Nanobody edits against RNA polymerase subunit K

The target is DNA-directed RNA polymerase subunit K from the TACK group.

Target sequence: MVRRAKRRKSKLSEGDLLGPKRLTKYERTRIIAFRAQQIAAGSPLFLKDDEIPEGVTDPVELAELELKLGRIPVKIVRRVLNRQVILDLDELID

Starting nanobody, numbered sequentially along the chain: EVQLVESGGGLVQPGGSLRLSCAASRFTLSDYLMYWVRQAPGKGLEWVSEINPDDGSTKYPDSVKGRFTISRDNAKNTLYLQMNSLRPEDTAVYYCAATDVNFGIIILFLNDYRGQGTLVTVSS

Structure prediction before any mutation:
């Protein structure tokens, strides 16, 4: 299942996540930029052949697709004052 | 330069146990997000455990949860993976890996801090 609907995650507050229960625009942009840079440098894709639209070779577009499909094994680190959390994508509801 | 050296792999029968070790040099491993990944023959990398540098909490995918335990010994600067109730599908090369959480966004499997691996074969 692509979405992980765990009861513990649905009970986490924004205080527990040190932020909203979704990727922020900043976090999303950072993930796409970093991943696109890796793809441009020759990294294998996290996509199956049948998931890649015909003619799409742009690393940014490929990174966006990888993120949309939840295929990027990414950790998001949030820090507020002296607190830090390390999150997976599936801990962020969207 | 940072080095990670895995050991403890071998041949074991189904239902058996192994403990893998990962000796870290030239960095303090408790400052890093430490994790184990494995690669079965002809397959991609699969994350199988991690230990949070801040609070020591651990995470596992469902495929190994309850059977594998990640731990660390900070005095020895060594990471461990205790593998119990081993199954033939656990056969793989196992790698320990480290990543610096100060980057803010971390894409696993693509950092340079990964050892050469240790082979685990589960077979009758």
């Amino acid at each position: 299942m692509v979405r992980r609907a765990k009861r513990r995650k649905s009970k986490l507050s924004e205080g527990d996540l040190l932020g909203p229960k979704r990727l922020t625009k900043y976090e999303r942009t950072r993930i796409i930029a970093f991943r696109a840079q890796q793809i441009a440098a020759g990294s294998p894709l996290f996509l199956k052949d049948d998931e890649i639209p015909e003619g799409v070779t742009d690393p940014v577009e490929l990174a966006e697709l990888e993120l949309k499909l939840g295929r990027i094994p990414v950790k998001i680190v949030r820090r507020v004052l002296n607190r830090q959390v390390i999150l997976d994508l599936d801990e962020l509801i969207d | 330069e940072v080095q990670l050296v895995e050991s403890g792999g071998g041949l074991v029968q189904p239902g058996g146990s192994l403990r893998l070790s990962c000796a870290a040099s030239r960095f303090t491993l408790s400052d890093y997000l430490m994790y184990w990944v494995r690669q079965a023959p002809g397959k991609g990398l699969e994350w199988v455990s991690e230990i949070n540098p801040d609070d020591g909490s651990t995470k596992y995918p469902d495929s190994v949860k309850g059977r594998f335990t990640i731990s660390r010994d900070n005095a020895k600067n060594t990471l461990y993976l205790q593998m119990n109730s081993l199954r033939p599908e656990d056969t793989a090369v196992y790698y320990c890996a480290a990543t610096d959480v100060n980057f803010g966004i971390i894409i696993l499997f693509l950092n340079d801090y990964r050892g050469q691996g240790t082979l685990v074969t589960v077979s009758s």

Every structure and every effect on binding here is a computed prediction, not a measurement.

1. With L108V, would the binder hold the target more firmly? No, it is predicted to hold less firmly than the starting design, which remains the reference, the best design so far. In CDR3, binder Leu108 makes a backbone hydrogen bond with target Pro73 and rests against Pro73 and Lys75. The variant has no reliable bound pose, perhaps because valine is too short to cover that surface.

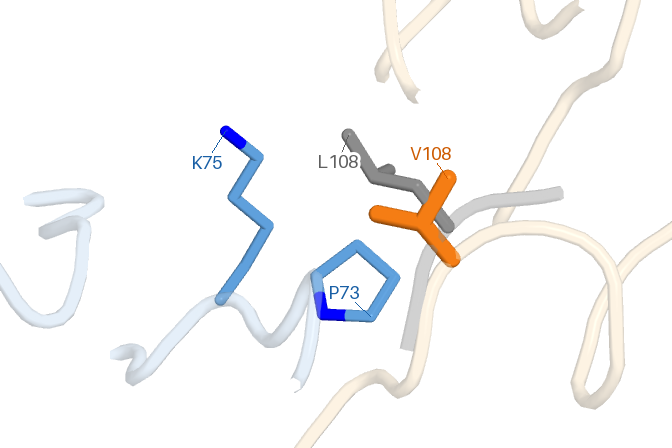
L108V beside target Pro73 and Lys75, with the old side chain gray, the new one orange and target residues blue. Throughout, dashed lines are the polar contacts of just the one model drawn; a bond that most other predictions lack is treated as absent in the text.

2. Does F103D make the binder bind better? Yes, predicted binding goes up, and the edit joins the reference. Binder Phe103 in CDR3 offers target Arg30 only a backbone hydrogen bond, whereas aspartate forms a salt bridge with it. Pairing opposite charges probably explains the gain, though binder Ile106 also picks up contact with target Val77.

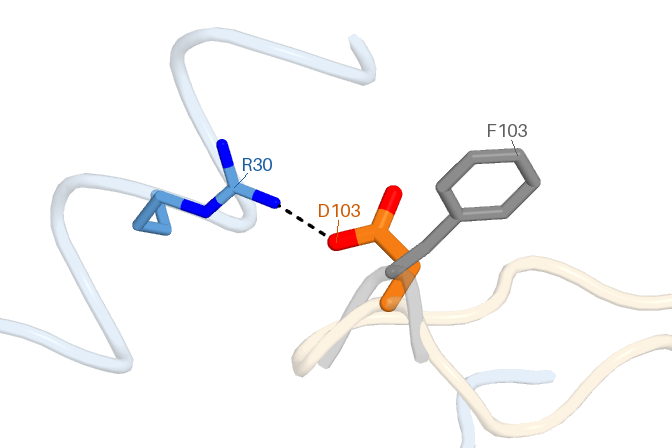
F103D beside target Arg30.

3. Do I105M and L108R together favor or disfavor binding? They strongly disfavor it in the prediction. Binder Ile105 normally nestles against target Ile31 and Ile76, and binder Leu108 against target Pro73 and Lys75. The variant cannot be placed with confidence. Arginine may repel Lys75, or methionine may fit poorly, but the effects cannot be separated.

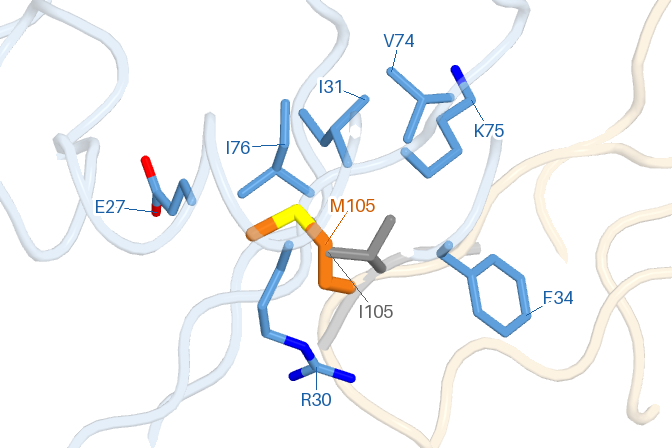
I105M among target residues including Ile31 and Ile76.

4. Is K59I worth making? Probably not, as binding is predicted to fall sharply. Binder Lys59 in CDR2 forms salt bridges with target Asp88 and Glu91. Isoleucine has no charge to offer this acidic pair, which may be why no dependable complex emerges.

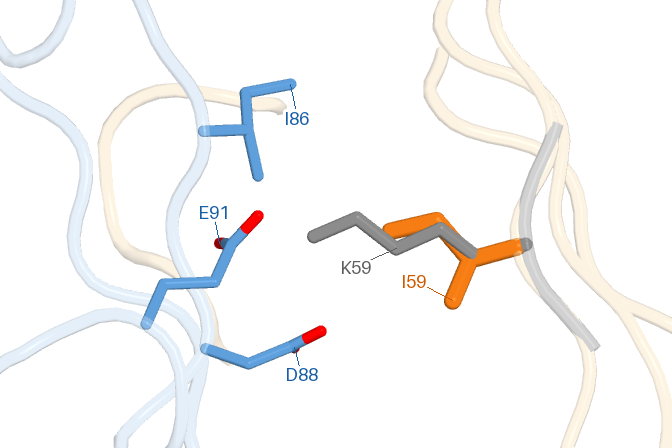
K59I laid onto the earlier pose, near target Ile86, Asp88 and Glu91.

5. Is I106E likely to hurt the interaction? Yes, it is expected to hurt badly. Binder Ile106 pairs its backbone with that of target Lys75 and lies against Lys75 and Val77. Glutamate could in principle attract the lysine, yet the variant's pose is uncertain. This target strand seems to prefer a nonpolar, strand-forming neighbor.

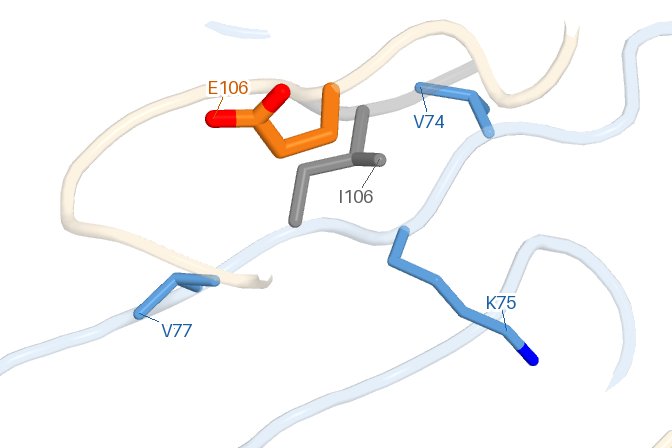
I106E beside target Val74, Lys75 and Val77.

6. Does binding get worse or better with E50A? Much worse, according to the prediction. Binder Glu50 in CDR2 forms a salt bridge with target Lys75 while sitting near the like charge of target Asp88. Alanine removes both attraction and repulsion and leaves no convincing pose, suggesting that the attraction matters more.

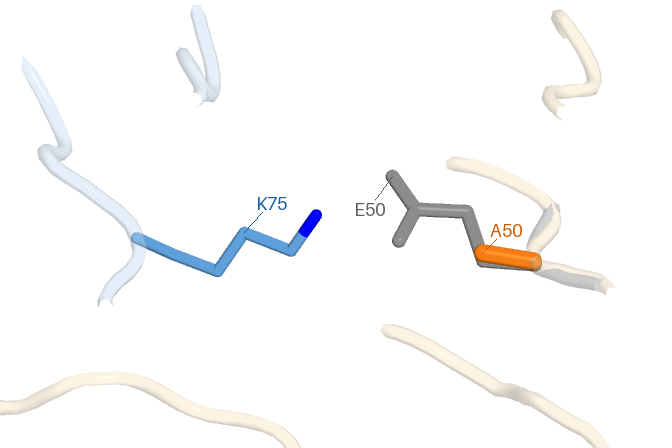
E50A laid onto the earlier pose, near target Lys75.

7. Would the binder grip more firmly with I105G? No, its modelled grip is far weaker, with no trustworthy placement. Binder Ile105 touches both Ile31 on a target helix and Ile76 on a target strand. Glycine has no side chain, so it presumably leaves that hydrophobic spot empty and may also loosen the loop.

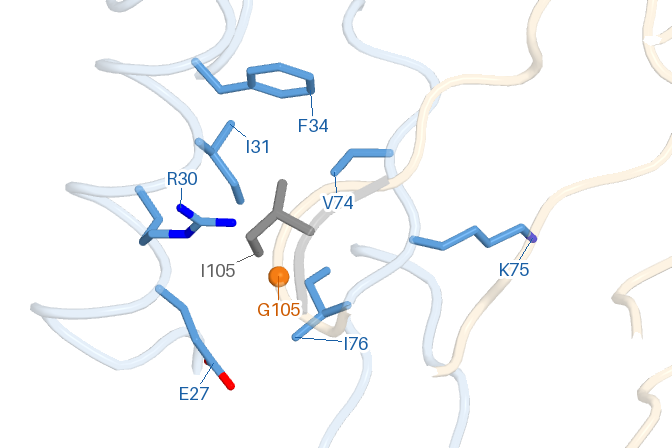
I105G laid onto the earlier pose, near target residues including Ile31 and Ile76.

8. Does I105Y improve binding? No, predicted binding drops steeply, and the pose is again unreliable. Tyrosine's broad ring and polar tip may not fit where binder Ile105 meets target Ile31 and Ile76. Taken with the glycine result, this points to a site suited to a medium-sized aliphatic side chain.

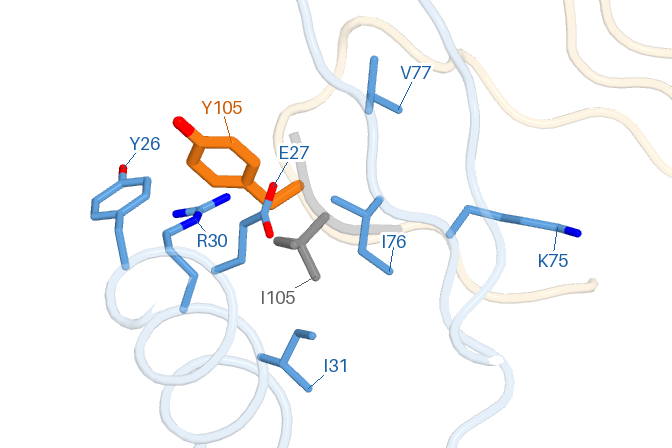
I105Y laid onto the earlier pose, near target residues including Tyr26, Ile31 and Ile76.

9. Does L110F work for or against binding? For it, by the prediction, and the edit is carried into the reference alongside F103D. Before the edit, binder Leu110 in CDR3 contacts target Gln38. Phenylalanine keeps that contact and reaches Ser43 and Phe46 in a target loop, so its larger aromatic face probably covers this patch better.

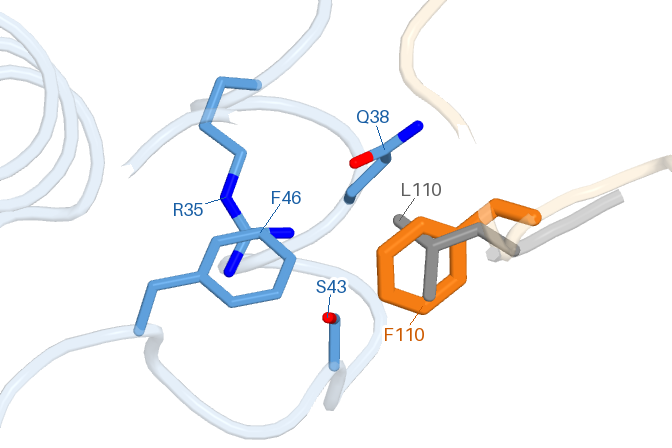
L110F beside target Arg35, Gln38, Ser43 and Phe46.

10. Would F110P pay off? Probably not, since a large loss of binding is predicted. Where binder Phe110 spans target Gln38, Ser43 and Phe46, proline only grazes Gln38. Binder Ile106 also stops packing against target Lys75. Proline's short reach is the likely cause, and its constrained backbone may add to the harm.

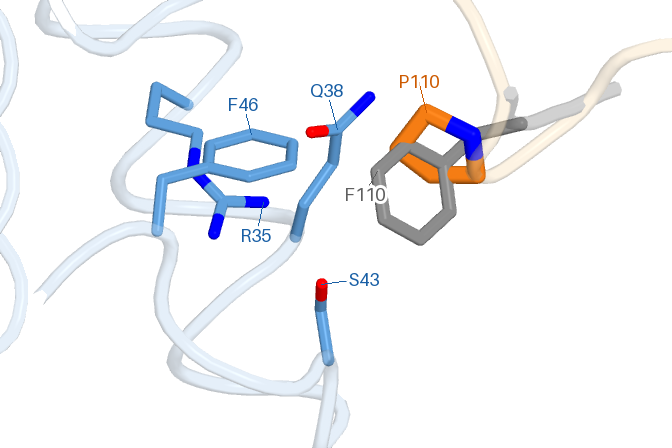
F110P beside target Arg35, Gln38, Ser43 and Phe46.

11. Are D103E and I107G together likely to harm the interaction? Yes, the computed loss is severe, and no clear pose remains. In the current reference, binder Asp103 only brushes target Arg30, while binder Ile107 sits among target Phe34, Arg35, Ile72, Pro73 and Val74. Emptying that pocket is a plausible cause, although neither edit is tested alone.

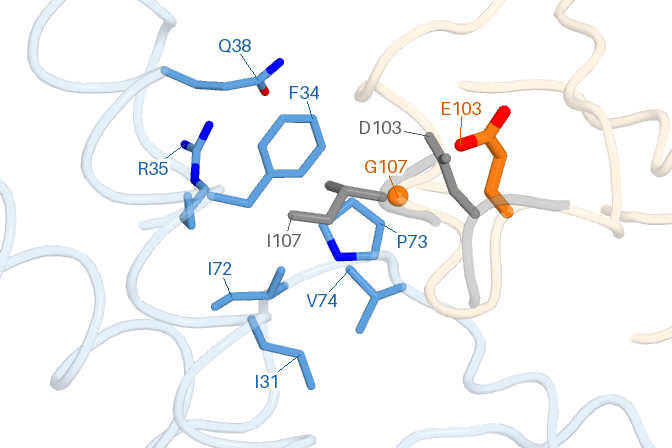
I107G and D103E, with target residues including Phe34, Arg35, Ile72 and Val74.

12. Is binding better or worse with D103A and F109H? Far worse, the prediction says, and the binder's position is in doubt. Binder Asp103 has only marginal contact with target Arg30, and binder Phe109 leans on target Phe46 and Pro73. Losing the negative charge, putting a more polar ring on a nonpolar patch, or both could be responsible.

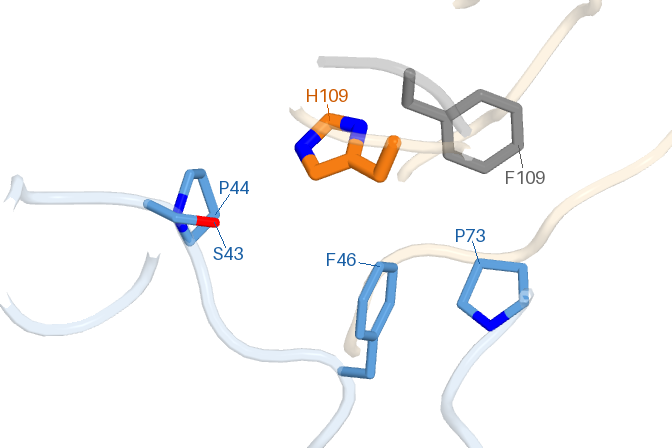
F109H beside target Ser43, Pro44, Phe46 and Pro73.

13. With D54Y and G104D, would the binder hold on more firmly? Yes, far more firmly in the prediction, and both edits enter the reference. In CDR2, binder Tyr54 trades aspartate's hydrogen bond to target Gln84 for packing against Gln84 and Ile86. Binder Asp104 keeps glycine's backbone pairing with target Val77 and adds a salt bridge to target Arg30. Binder Asp103 regains its own bridge to Arg30 and touches target Phe34, while binder Val101 and Ile106 lose packing against target Ile86 and Lys75, respectively. Both the added charge pairing and the ring may help, but neither edit can take sole credit.

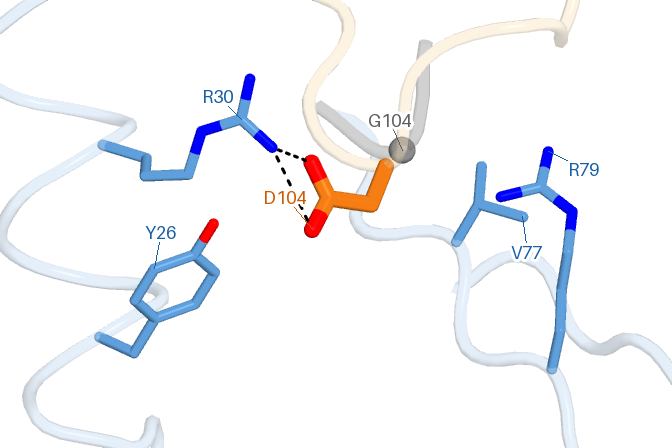
G104D beside target Tyr26, Arg30, Val77 and Arg79.

14. Do L33W and P53A make for better binding? No, predicted binding is much poorer, with no credible pose. Binder Leu33 in CDR1 only skims target Lys75 and Ile86, and binder Pro53 in CDR2 presses against Ile86. Tryptophan may crowd the interface, or alanine may sacrifice proline's packing and stiffness.

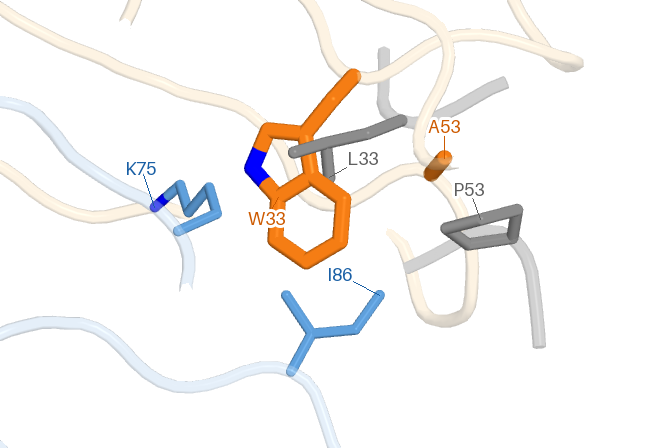
L33W and P53A beside target Lys75 and Ile86.

15. Does D104E favor or disfavor binding? It is predicted to do neither, so the reference keeps Asp104. Glutamate preserves the salt bridge to target Arg30 and the backbone pairing with target Val77, although binder Asp103 loses its bridge to Arg30. Either acidic side chain appears to serve at 104.

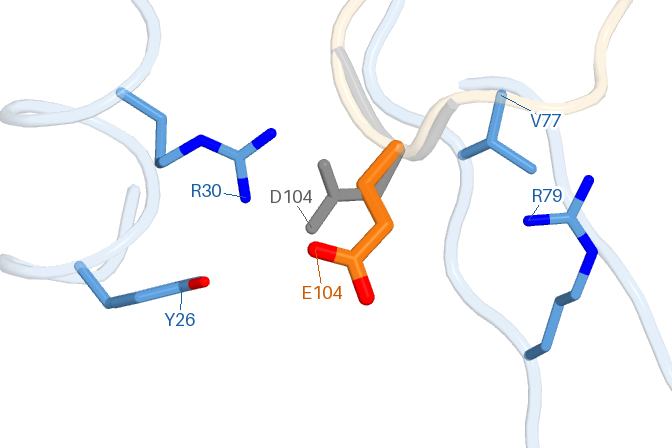
D104E beside target Tyr26, Arg30, Val77 and Arg79.

16. Are P53E and Y54L worth adding? Probably not, because binding is expected to fall a long way. Binder Pro53 rests on target Ile86, whereas glutamate hardly reaches Gln84 or Ile86. Binder Leu54 keeps tyrosine's contact with Gln84 but loses Ile86. Thinner coverage of Ile86 by CDR2 may explain the loss, despite new contacts from binder Val101 to target Val77 and Ile86.

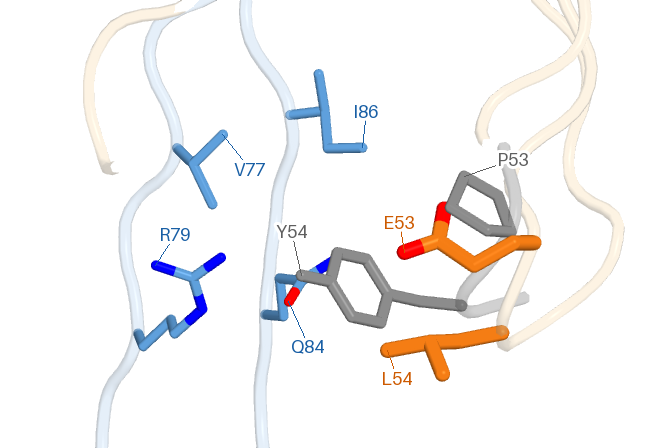
Y54L and P53E beside target Val77, Arg79, Gln84 and Ile86.

The best design overall comes from trial 13 and carries D54Y, F103D, G104D and L110F. It is predicted to bind far better than the start, and its interface is modelled with confidence.

Final sequence: EVQLVESGGGLVQPGGSLRLSCAASRFTLSDYLMYWVRQAPGKGLEWVSEINPYDGSTKYPDSVKGRFTISRDNAKNTLYLQMNSLRPEDTAVYYCAATDVNDDIIILFFNDYRGQGTLVTVSS

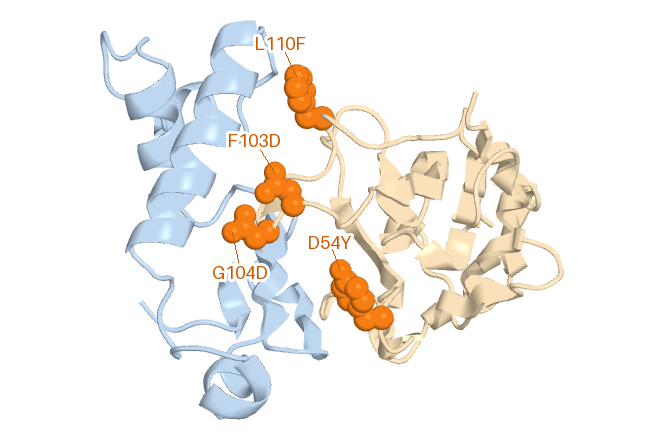
The whole final complex, with the target pale blue, the binder pale orange and side chains that differ from the start as orange spheres.

What does this target want from a binder? The predictions favor a CDR3 whose backbone at 104, 106 and 108 pairs with target Val77, Lys75 and Pro73, and whose side chains supply nonpolar packing through Ile105, Ile106, Ile107, Leu108 and Phe109. At binder position 110 they prefer phenylalanine to leucine or proline, although it is not among the final model's main contacts.

They also favor matched charges: acids at binder 103 and 104 for target Arg30, binder Glu50 for target Lys75, and binder Lys59 for target Asp88 and Glu91. Binder Pro53 and Tyr54 cover target Ile86, though the evidence for them, as for Ile107, Phe109 and the added charge at 104, comes from paired edits. The predictions weigh against removing those salt bridges, shrinking or charging the hydrophobic run of CDR3, and placing a bulky tyrosine at 105.